# Reworking a two-helix minibinder against YraA, one step at a time

The target is the putative cysteine protease YraA.

Target sequence: MSTLQSSTRLQGKKIAILATDGFEQSELLSPRDALLNAGADIDIVSVKEGEITGWDEDKWGEKVSVDKLVTNASASDYDALMLPGGLFNPDTLRQDKHAKAFIDGFFGAEKNKPVAAICHAPWLLAEINKLRDRTVTSFPSIKSDLINAGANWVDEEVSVDQGLVTSRSPADLEAFNAKFIEEILEGKHQAH

Starting binder: QSYEQALRDYRRAEAILRRAERRLQRAEREYRRNGKRSGEEEEEEQKYLADLKWEYTQAKVMYEFQKPKYEEAKYEYRRHHHHHHHH

In silico complex, binder last:
């Protein structure tokens, strides 16, 4: 079978993308494609089975298939985590105990696995108390939520803080994807 | 979808919409009240308004998506209780 020419940079890496309905369409699809092109194995993990529907600017967008229900997923099976934004997607996930437990598993006592979060997705990290003294960015409207959670918020297209990669919006995706791949190649990072 | 889940999703969508609406309305009033701005201040204010409008638009569409699901679940729940005589 003929396939697209791909890199082997991430061959052997397995990456989880945790999302539900209302994910910002480009913020899931662009990182997924970049990771696949780099040779990674990807699971879409969600709080529901079947398909989840993205958000495209001002309307519902494309559907993606769910590979694993979050109640059947373990962070121990993955090398890194990517959290796309949207509004409804991260707001739903931050209220789900299984989604929160899954995300928490990427943060260890001494070493953290790479985690990338864009747009409103850093709400999830605030919810599980992982932003204290971390330098992050996000969709600007949630800046005060993250500061109140103890973060050092910056207005940058990408922020990298020892394996934690954050960005603001779809315009930042090129930098977001590049830095996330770099962090995955570096492996686990010093816990905070 | 169960009636309880539909109610929770509806209430969540409603709360998000109310918050987004209040924030946008307040920002629009403050923008109109503060007439003089530098070019940099104007750009920042317009970006903030655009961000709030994006949130409001998504919140409104999500609410309109959830409301009929809730109404259908509520109707089905009430129909079964009336048909079966007990709650």
């Amino acid at each position: 079978m003929s396939t697209l020419q791909s890199s082997t940079r991430l061959q052997g890496k397995k990456i989880a993308i945790l999302a539900t309905d209302g994910f910002e369409q480009s913020e899931l699809l662009s990182p997924r494609d970049a990771l696949l092109n780099a040779g990674a194995d990807i699971d879409i993990v969600s709080v529901k089975e079947g398909e989840i529907t993205g958000w495209d600017e001002d309307k519902w967008g494309e559907k993606v298939s769910v590979d694993k229900l979050v109640t059947n997923a373990s962070a121990s099976d993955y090398d890194a985590l990517m959290l796309p934004g949207g509004l409804f997607n991260p707001d739903t996930l931050r209220q789900d105990k299984h989604a929160k437990a899954f995300i928490d598993g990427f943060f260890g006592a001494e070493k953290n696995k790479p985690v990338a979060a864009i747009c409103h997705a850093p709400w999830l990290l605030a919810e599980i108390n992982k932003l204290r003294d971390r330098t992050v960015t996000s969709f600007p409207s949630i800046k005060s939520d993250l500061i109140n959670a103890g973060a050092n918020w910056v207005d940058e297209e990408v922020s990298v803080d020892q394996g934690l990669v954050t960005s603001r919006s779809p315009a930042d995706l090129e930098a977001f994807n590049a830095k996330f791949i770099e962090e995955i190649l570096e492996g686990k990072h010093q816990a905070h | 979808q169960s009636y309880e889940q539909a109610l929770r999703d509806y209430r969540r969508a409603e709360a998000i919409l109310r918050r987004a609406e209040r924030r946008l309305q307040r920002a629009e009033r403050e923008y109109r009240r503060n007439g003089k701005r530098s070019g940099e201040e104007e750009e920042e204010e317009q970006k903030y308004l655009a961000d709030l409008k994006w949130e409001y638009t998504q919140a409104k569409v999500m609410y309109e998506f959830q409301k009929p699901k809730y109404e259908e679940a509520k109707y089905e729940y009430r129909r079964h209780h009336h048909h079966h005589h007990h709650h």

The structures here are computed models, and each effect on binding is a computed estimate that no experiment has checked.

## Around Leu87, Phe139 and His120

Step 1 combined four mutations in the binder: Ile16 to Val, Arg23 to Gly, Gln58 to His and Phe65 to Met. In the starting design, Ile16 packed against the target's Leu87 and Asp91, and Arg23 hydrogen-bonded to the backbone of Ser141. Gln58 sat on Trp55 and Leu87 with a hydrogen bond to the backbone of Leu87, while Phe65 lay against Trp60. Predicted binding of this binder to the target, given all four, dropped a long way, so the starting design remained the current lead. The model gave no trustworthy placement for the new side chains. Glycine has no side chain to replace arginine's hydrogen bond, which may have contributed, but the four can't be separated.

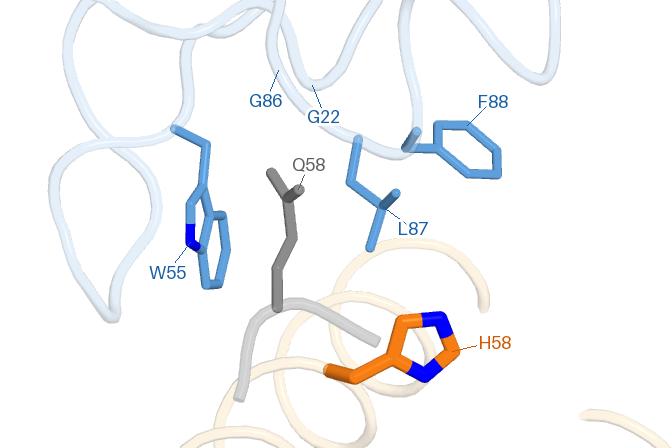
Gln58 to His in close-up, with the old side chain in gray, the new one in orange and the target's residues, including Trp55, Leu87 and Phe88, in blue. Here and below, any dashes link polar atoms that lie close in one sampled model; the discussion ignores those that don't recur across predictions.

Step 2 took the starting design again and brought in Arg12 to Ser, Glu55 to Ile, Ala59 to Gln and Val61 to Leu. Arg12 had only grazed the target's Asp91, Thr92 and Gln95, and Ala59 only grazed Leu87. Glu55 was much busier, hydrogen-bonding to His120 and Ser141 and packing against His120 and Phe139. Val61 rested on Trp55. The set was worth a look, because it was predicted to impair binding to the target badly. The lead stayed put, and the new contacts couldn't be read with any confidence. One plausible factor is that isoleucine can't make the hydrogen bonds glutamate made.

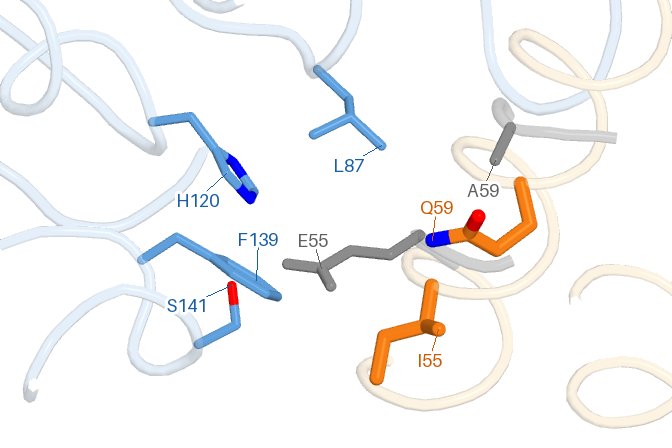
Glu55 to Ile and Ala59 to Gln, shown with the target's Leu87, His120, Phe139 and Ser141.

Step 3 was a pair on the same lead: Ile16 to Asn, at the spot facing the target's Leu87 and Asp91, and Glu55 to Asn, at the spot facing His120, Phe139 and Ser141. With both made, recognition of the target was predicted to deteriorate sharply, and the pair was dropped. No reliable pose came out of it. Asparagine is polar where isoleucine had been greasy, so position 16 probably lost a good match to Leu87, though the share of each mutation is unknown.

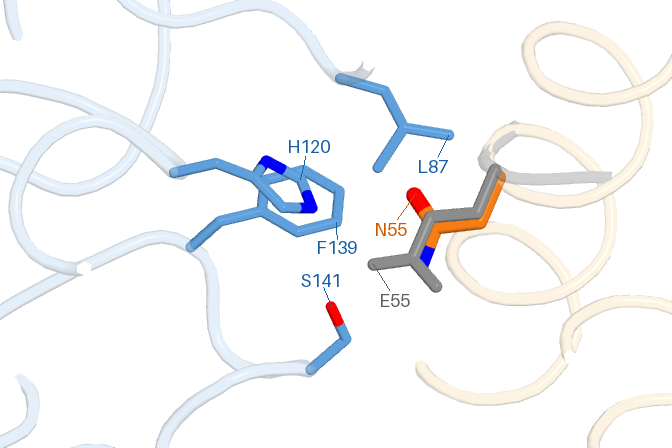
Glu55 to Asn, laid onto the earlier design's pose, with the target's Leu87, His120, Phe139 and Ser141.

Step 4 put Arg19 to Tyr, Glu55 to Phe, Gln58 to Glu and Val61 to Leu into the starting design. Arg19 had no lasting contact with the target. The other three had the contacts already described: Glu55 with His120, Ser141 and Phe139, Gln58 with Trp55 and Leu87, and Val61 with Trp55. Introducing the four was predicted to lower binding to the target by a wide margin, so the lead didn't change. The modelled interface was again too uncertain to interpret. Phenylalanine lacks glutamate's negative charge, a likely handicap beside His120.

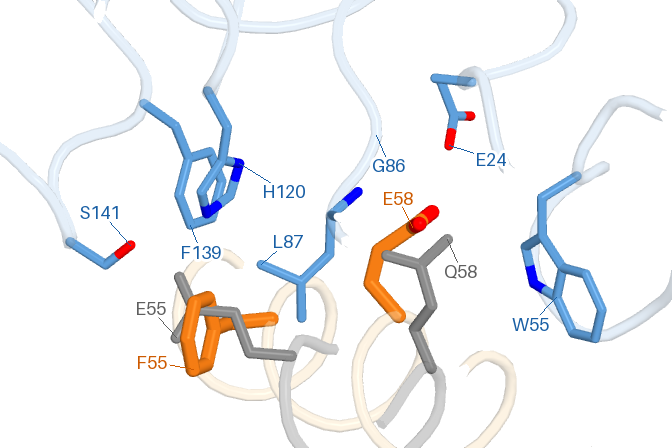
Glu55 to Phe and Gln58 to Glu, with target residues including Trp55, Leu87, His120 and Ser141.

Step 5 paired Arg12 to Ser with Gln58 to Trp, still on the starting design. Arg12 was the residue grazing the target's Asp91, Thr92 and Gln95; Gln58 packed on Trp55 and Leu87 and hydrogen-bonded to the backbone of Leu87. When introduced into this binder, the two together severely impaired predicted binding to the target, and the lead was kept. Where the new side chains settled is unclear. Tryptophan is far bulkier than glutamine and may simply not have fitted.

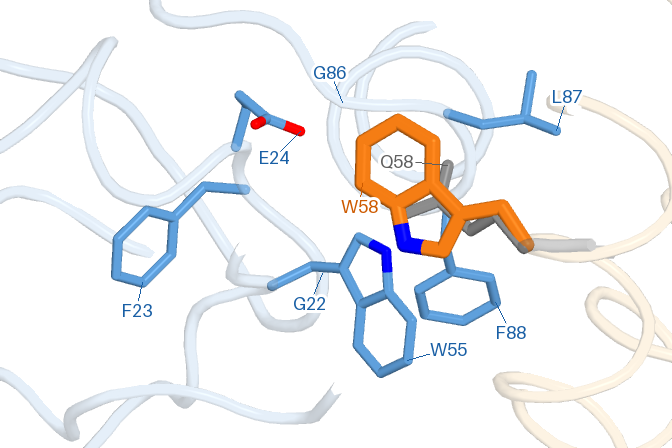
Gln58 to Trp, with target residues including Trp55, Leu87 and Phe88.

## Around Trp60

Step 6 was a single mutation in the starting design, Phe65 to His, at the position that packed on the target's Trp60. It made predicted binding to the target no different, so the lead stayed as it was. His65 still packed on Trp60. Elsewhere, Arg12 picked up a contact with Phe88 and Trp54 lost one with Gly86. Both side chains are aromatic, which probably explains why the swap was tolerated.

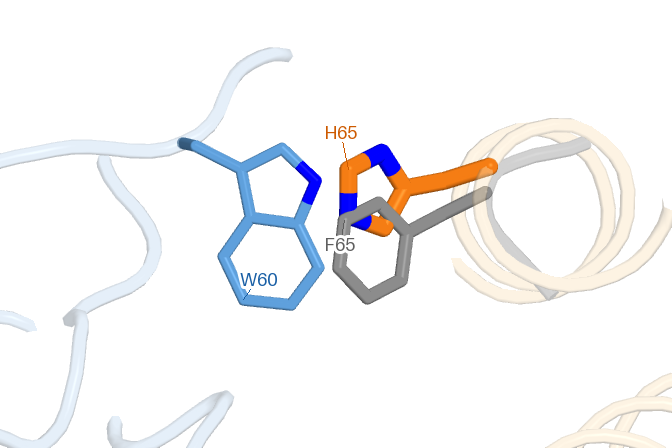
Phe65 to His beside the target's Trp60.

Step 7 went back to the same lead with Arg12 to Lys, Glu55 to His, Phe65 to Lys and Gln66 to Leu. Of the old residues, Glu55 held the target's His120 and Ser141, Phe65 packed on Trp60, Arg12 only grazed its neighbours, and Gln66 had no steady contact. Predicted binding of this binder to the target, given the set, dropped, and the lead stood. The model didn't settle on a dependable pose. Losing the negative charge at position 55 may have hurt, but nothing here isolates it.

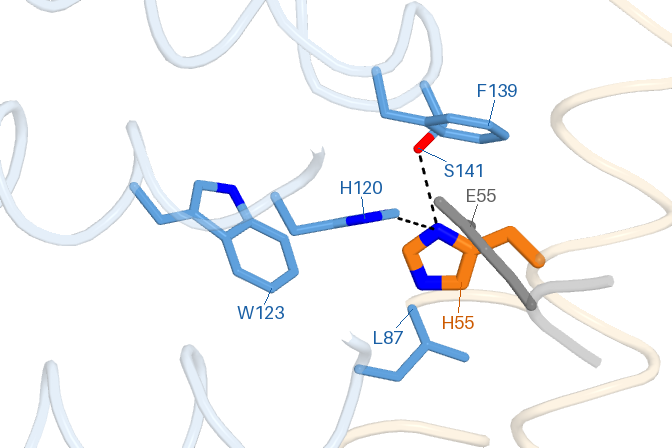
Glu55 to His, with the target's Leu87, His120, Trp123, Phe139 and Ser141.

## Around Leu87 and Asp91

Step 8 changed only Ile16 to Leu, at the position resting on the target's Leu87 and Asp91. It was worth a look, because it was predicted to improve binding to the target, and it became the current lead. Leu16 kept both contacts and added Phe88, while Arg19 formed a salt bridge with Asp145. The two side chains are equally greasy and the same size, so the extra contacts are the likelier explanation.

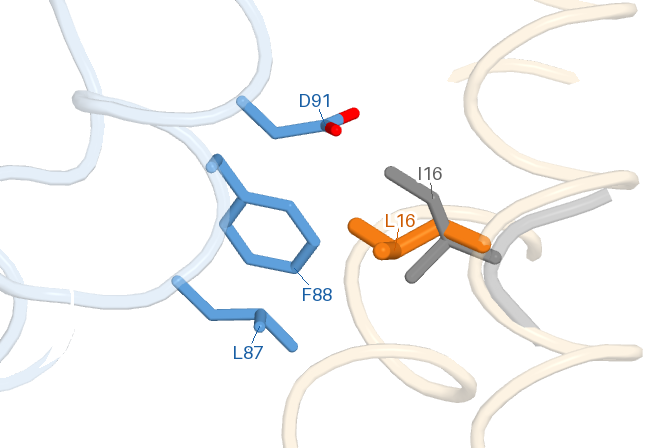
Ile16 to Leu, with the target's Leu87, Phe88 and Asp91.

Step 9 tested Gln58 to Phe alone on that lead. Gln58 packed on the target's Trp55 and Leu87 and hydrogen-bonded to the backbone of Leu87. Should this mutation be made, the prediction was that recognition of the target would deteriorate, and it was not kept. Phe58 still packed on both residues, but its side chain can't hydrogen-bond as glutamine's does, which is the probable cost.

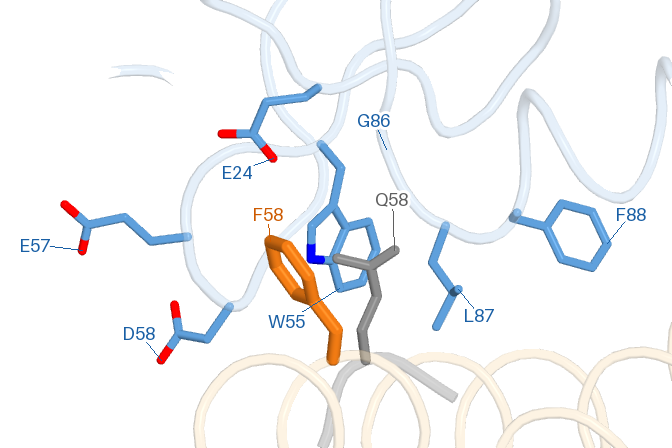
Gln58 to Phe, with target residues including Trp55, Glu57, Leu87 and Phe88.

Step 10 combined Asp51 to Glu with Gln58 to Ile on the same lead. Asp51 packed on the target's Phe139, and Gln58 had the contacts just described. Introducing the pair was predicted to lower binding to the target drastically, so the lead held. No usable picture of the new contacts emerged. Isoleucine, like phenylalanine, has no hydrogen-bonding group in its side chain, though Asp51 to Glu may share the blame.

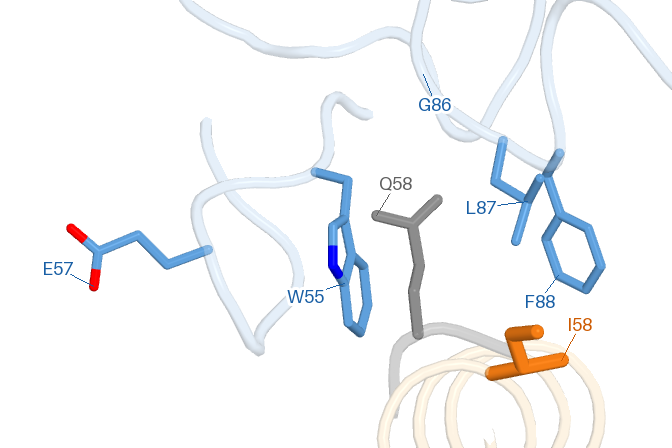
Gln58 to Ile, with the target's Trp55, Glu57, Gly86, Leu87 and Phe88.

## Around Trp55, Trp60 and Phe88

Step 11 joined Met62 to Leu with Phe65 to His. Met62 packed on the target's Trp60 and Phe88, and Phe65 on Trp60. When introduced into this binder, the pair improved predicted binding to the target and became the current lead. Leu62 touched Trp55 as well as the two old partners, and His65 added a hydrogen bond to Trp60 while still packing on it. Asp9, Leu16 and Leu52 gained contacts with Phe88, Trp123 and Ser141 respectively, while Gln58 let go of Leu87. The polar yet aromatic histidine may have helped, but the pair can't be split.

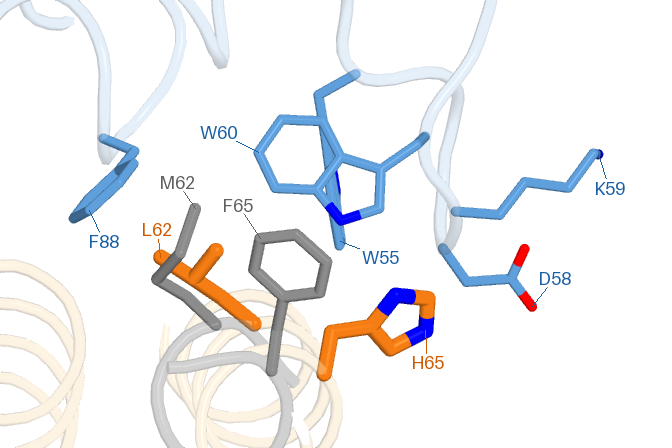
Met62 to Leu and Phe65 to His, with the target's Trp55, Asp58, Lys59, Trp60 and Phe88.

Step 12 added Arg8 to Glu, Asp9 to Asn, Val61 to Leu and Gln66 to Ile. Arg8 had no steady contact, Asp9 packed on the target's Phe88, Val61 sat on Trp55 and Asp58, and Gln66 only skimmed Trp60 and Phe88. Together they made predicted binding to the target stronger, and the set was carried forward. Glu8 still touched nothing steadily and Asn9 stayed on Phe88. Leu61 kept Asp58 but not Trp55, Ile66 now packed on Phe88, and His65 gained a hydrogen bond to the backbone of Asp58. Greasy isoleucine plausibly suits Phe88 better than glutamine did, but no single mutation earns the credit.

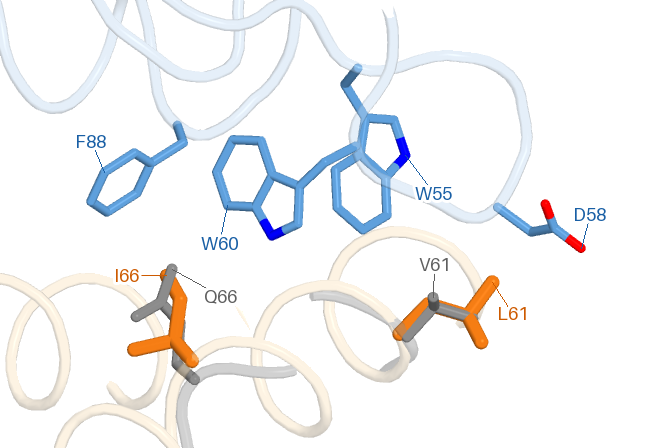
Val61 to Leu and Gln66 to Ile, with the target's Trp55, Asp58, Trp60 and Phe88.

Step 13 tried Gln5 to Glu, Leu16 to Ile, Leu62 to Ile and His65 to Phe. Gln5 touched nothing steadily. Leu16 packed on the target's Leu87, Phe88, Asp91 and Trp123, Leu62 on Trp55, Trp60 and Phe88, and His65 on Trp55, Lys59 and Trp60, with its hydrogen bond to the backbone of Asp58. Predicted binding of this binder to the target, given these four, stayed level, so the lead was unchanged. Ile16 lost Trp123, Ile62 exchanged Trp60 for Leu87, and Phe65 kept only Trp60. Arg12 and Arg19 both formed salt bridges with Asp91, but Arg19 gave up Asp145 and Arg23 its hydrogen bond to Ser144. The contact swaps may roughly cancel.

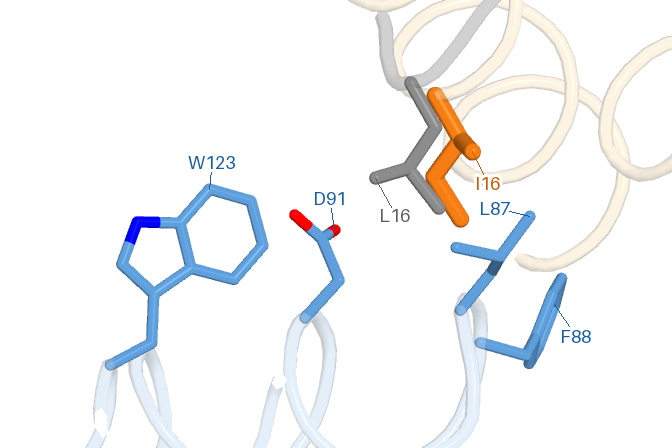
Leu16 to Ile, with the target's Leu87, Phe88, Asp91 and Trp123.

## Around Phe139, Ser141 and His120

Step 14 brought Glu42 to Asp, Trp54 to Tyr, Glu55 to Asp and Lys69 to Asp. Glu42 had no steady contact and Lys69 only skimmed the target's Trp60. Trp54 packed on Phe139, and Glu55 packed on Leu87 and His120 with hydrogen bonds to His120 and Ser141. This set was worth a look, because it was predicted to improve binding to the target, and it became the current lead. Tyr54 stayed on Phe139, and Asp55 kept both hydrogen bonds and its packing on His120. Arg19 gained a salt bridge with Asp91, and Asp51 a contact with Ser141. Position 55 kept its acid and position 54 its aromatic ring, which fits the retained contacts but doesn't explain the gain.

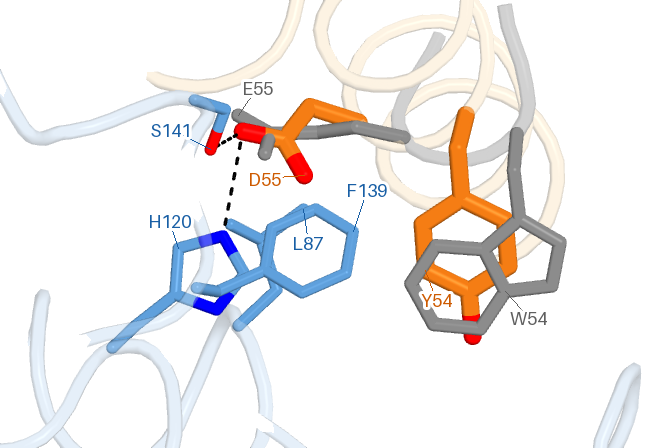
Glu55 to Asp and Trp54 to Tyr, with the target's Leu87, His120, Phe139 and Ser141.

Step 15 put Leu16 to Lys, Tyr48 to Asn, Asp55 to Gln and Leu61 to Tyr into that lead. Leu16 packed on the target's Leu87, Phe88 and Asp91, Tyr48 on Ser141 and Lys143, and Leu61 on Trp55 and Asp58, while Asp55 held His120 and Ser141. With all four made, recognition of the target was predicted to deteriorate severely, and they were rejected. The model offered no firm replacement contacts. A charged lysine probably sits poorly against Leu87 and Phe88, though any of the four could be responsible.

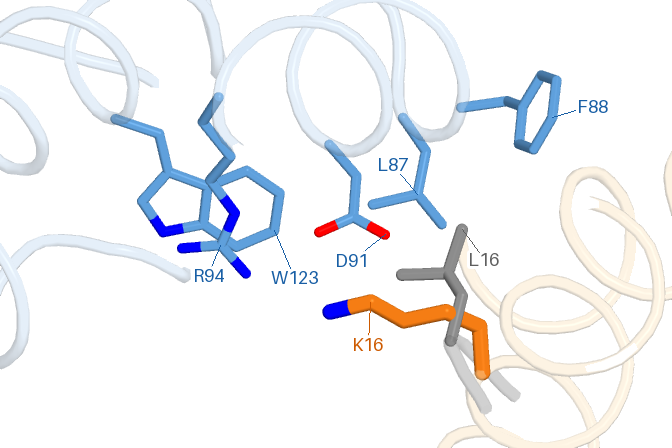
Leu16 to Lys, with the target's Leu87, Phe88, Asp91, Arg94 and Trp123.

## The whole interface

The lead from step 14 was the best design overall, with predicted binding far better than the starting binder's.

Final binder: QSYEQALENYRRAEALLRRAERRLQRAEREYRRNGKRSGEEDEEEQKYLADLKYDYTQAKLLYEHIKPDYEEAKYEYRRHHHHHHHH

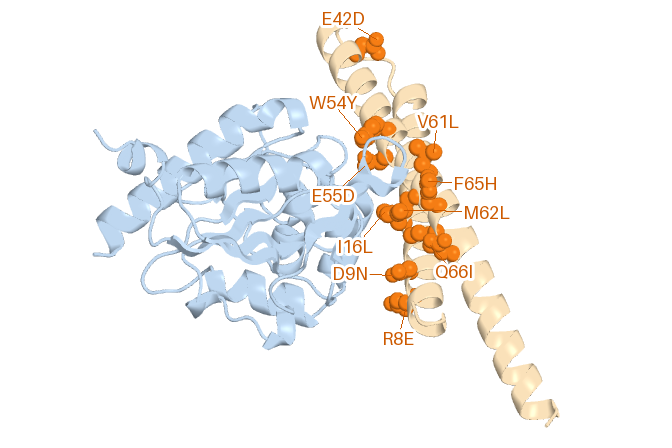
The whole final complex, with the target in pale blue, the binder in pale orange and the side chains that differ from the start as orange spheres.

## What YraA wants from a binder

The predictions favor a greasy residue at binder position 16, against the target's Leu87 and Phe88. Leucine beat isoleucine when tested alone, although a later set containing the reverse swap came out level. Asparagine and lysine there appeared only in sets that failed badly.

Position 55 seems to want an acid facing His120 and Ser141. Glutamate and aspartate both kept those hydrogen bonds, while isoleucine, asparagine, phenylalanine, histidine and glutamine all appeared in losing sets. None was tested alone, so that lesson is strong but not proven.

Position 58 favors glutamine, which in the final model hydrogen-bonds to Trp55 and the backbone of Glu57. Phenylalanine was worse by itself, and every other replacement came in a losing combination.

Near Trp55, Trp60 and Phe88, the predictions favor leucine at 62, isoleucine at 66 and an aromatic residue at 65, where phenylalanine and histidine scored alike in the one direct comparison. Leucine at 61 is less certain, since it appeared in both winning and losing sets. An aromatic residue at 54 suits Phe139. Arginines at 19 and 23 can pair with Asp91 and Asp145, although Arg19 also lies near the target's like-charged Arg94.

The things to avoid, as far as the predictions go, are polar or charged residues at 16, losing the acid at 55, and giving up glutamine at 58 for extra bulk or grease.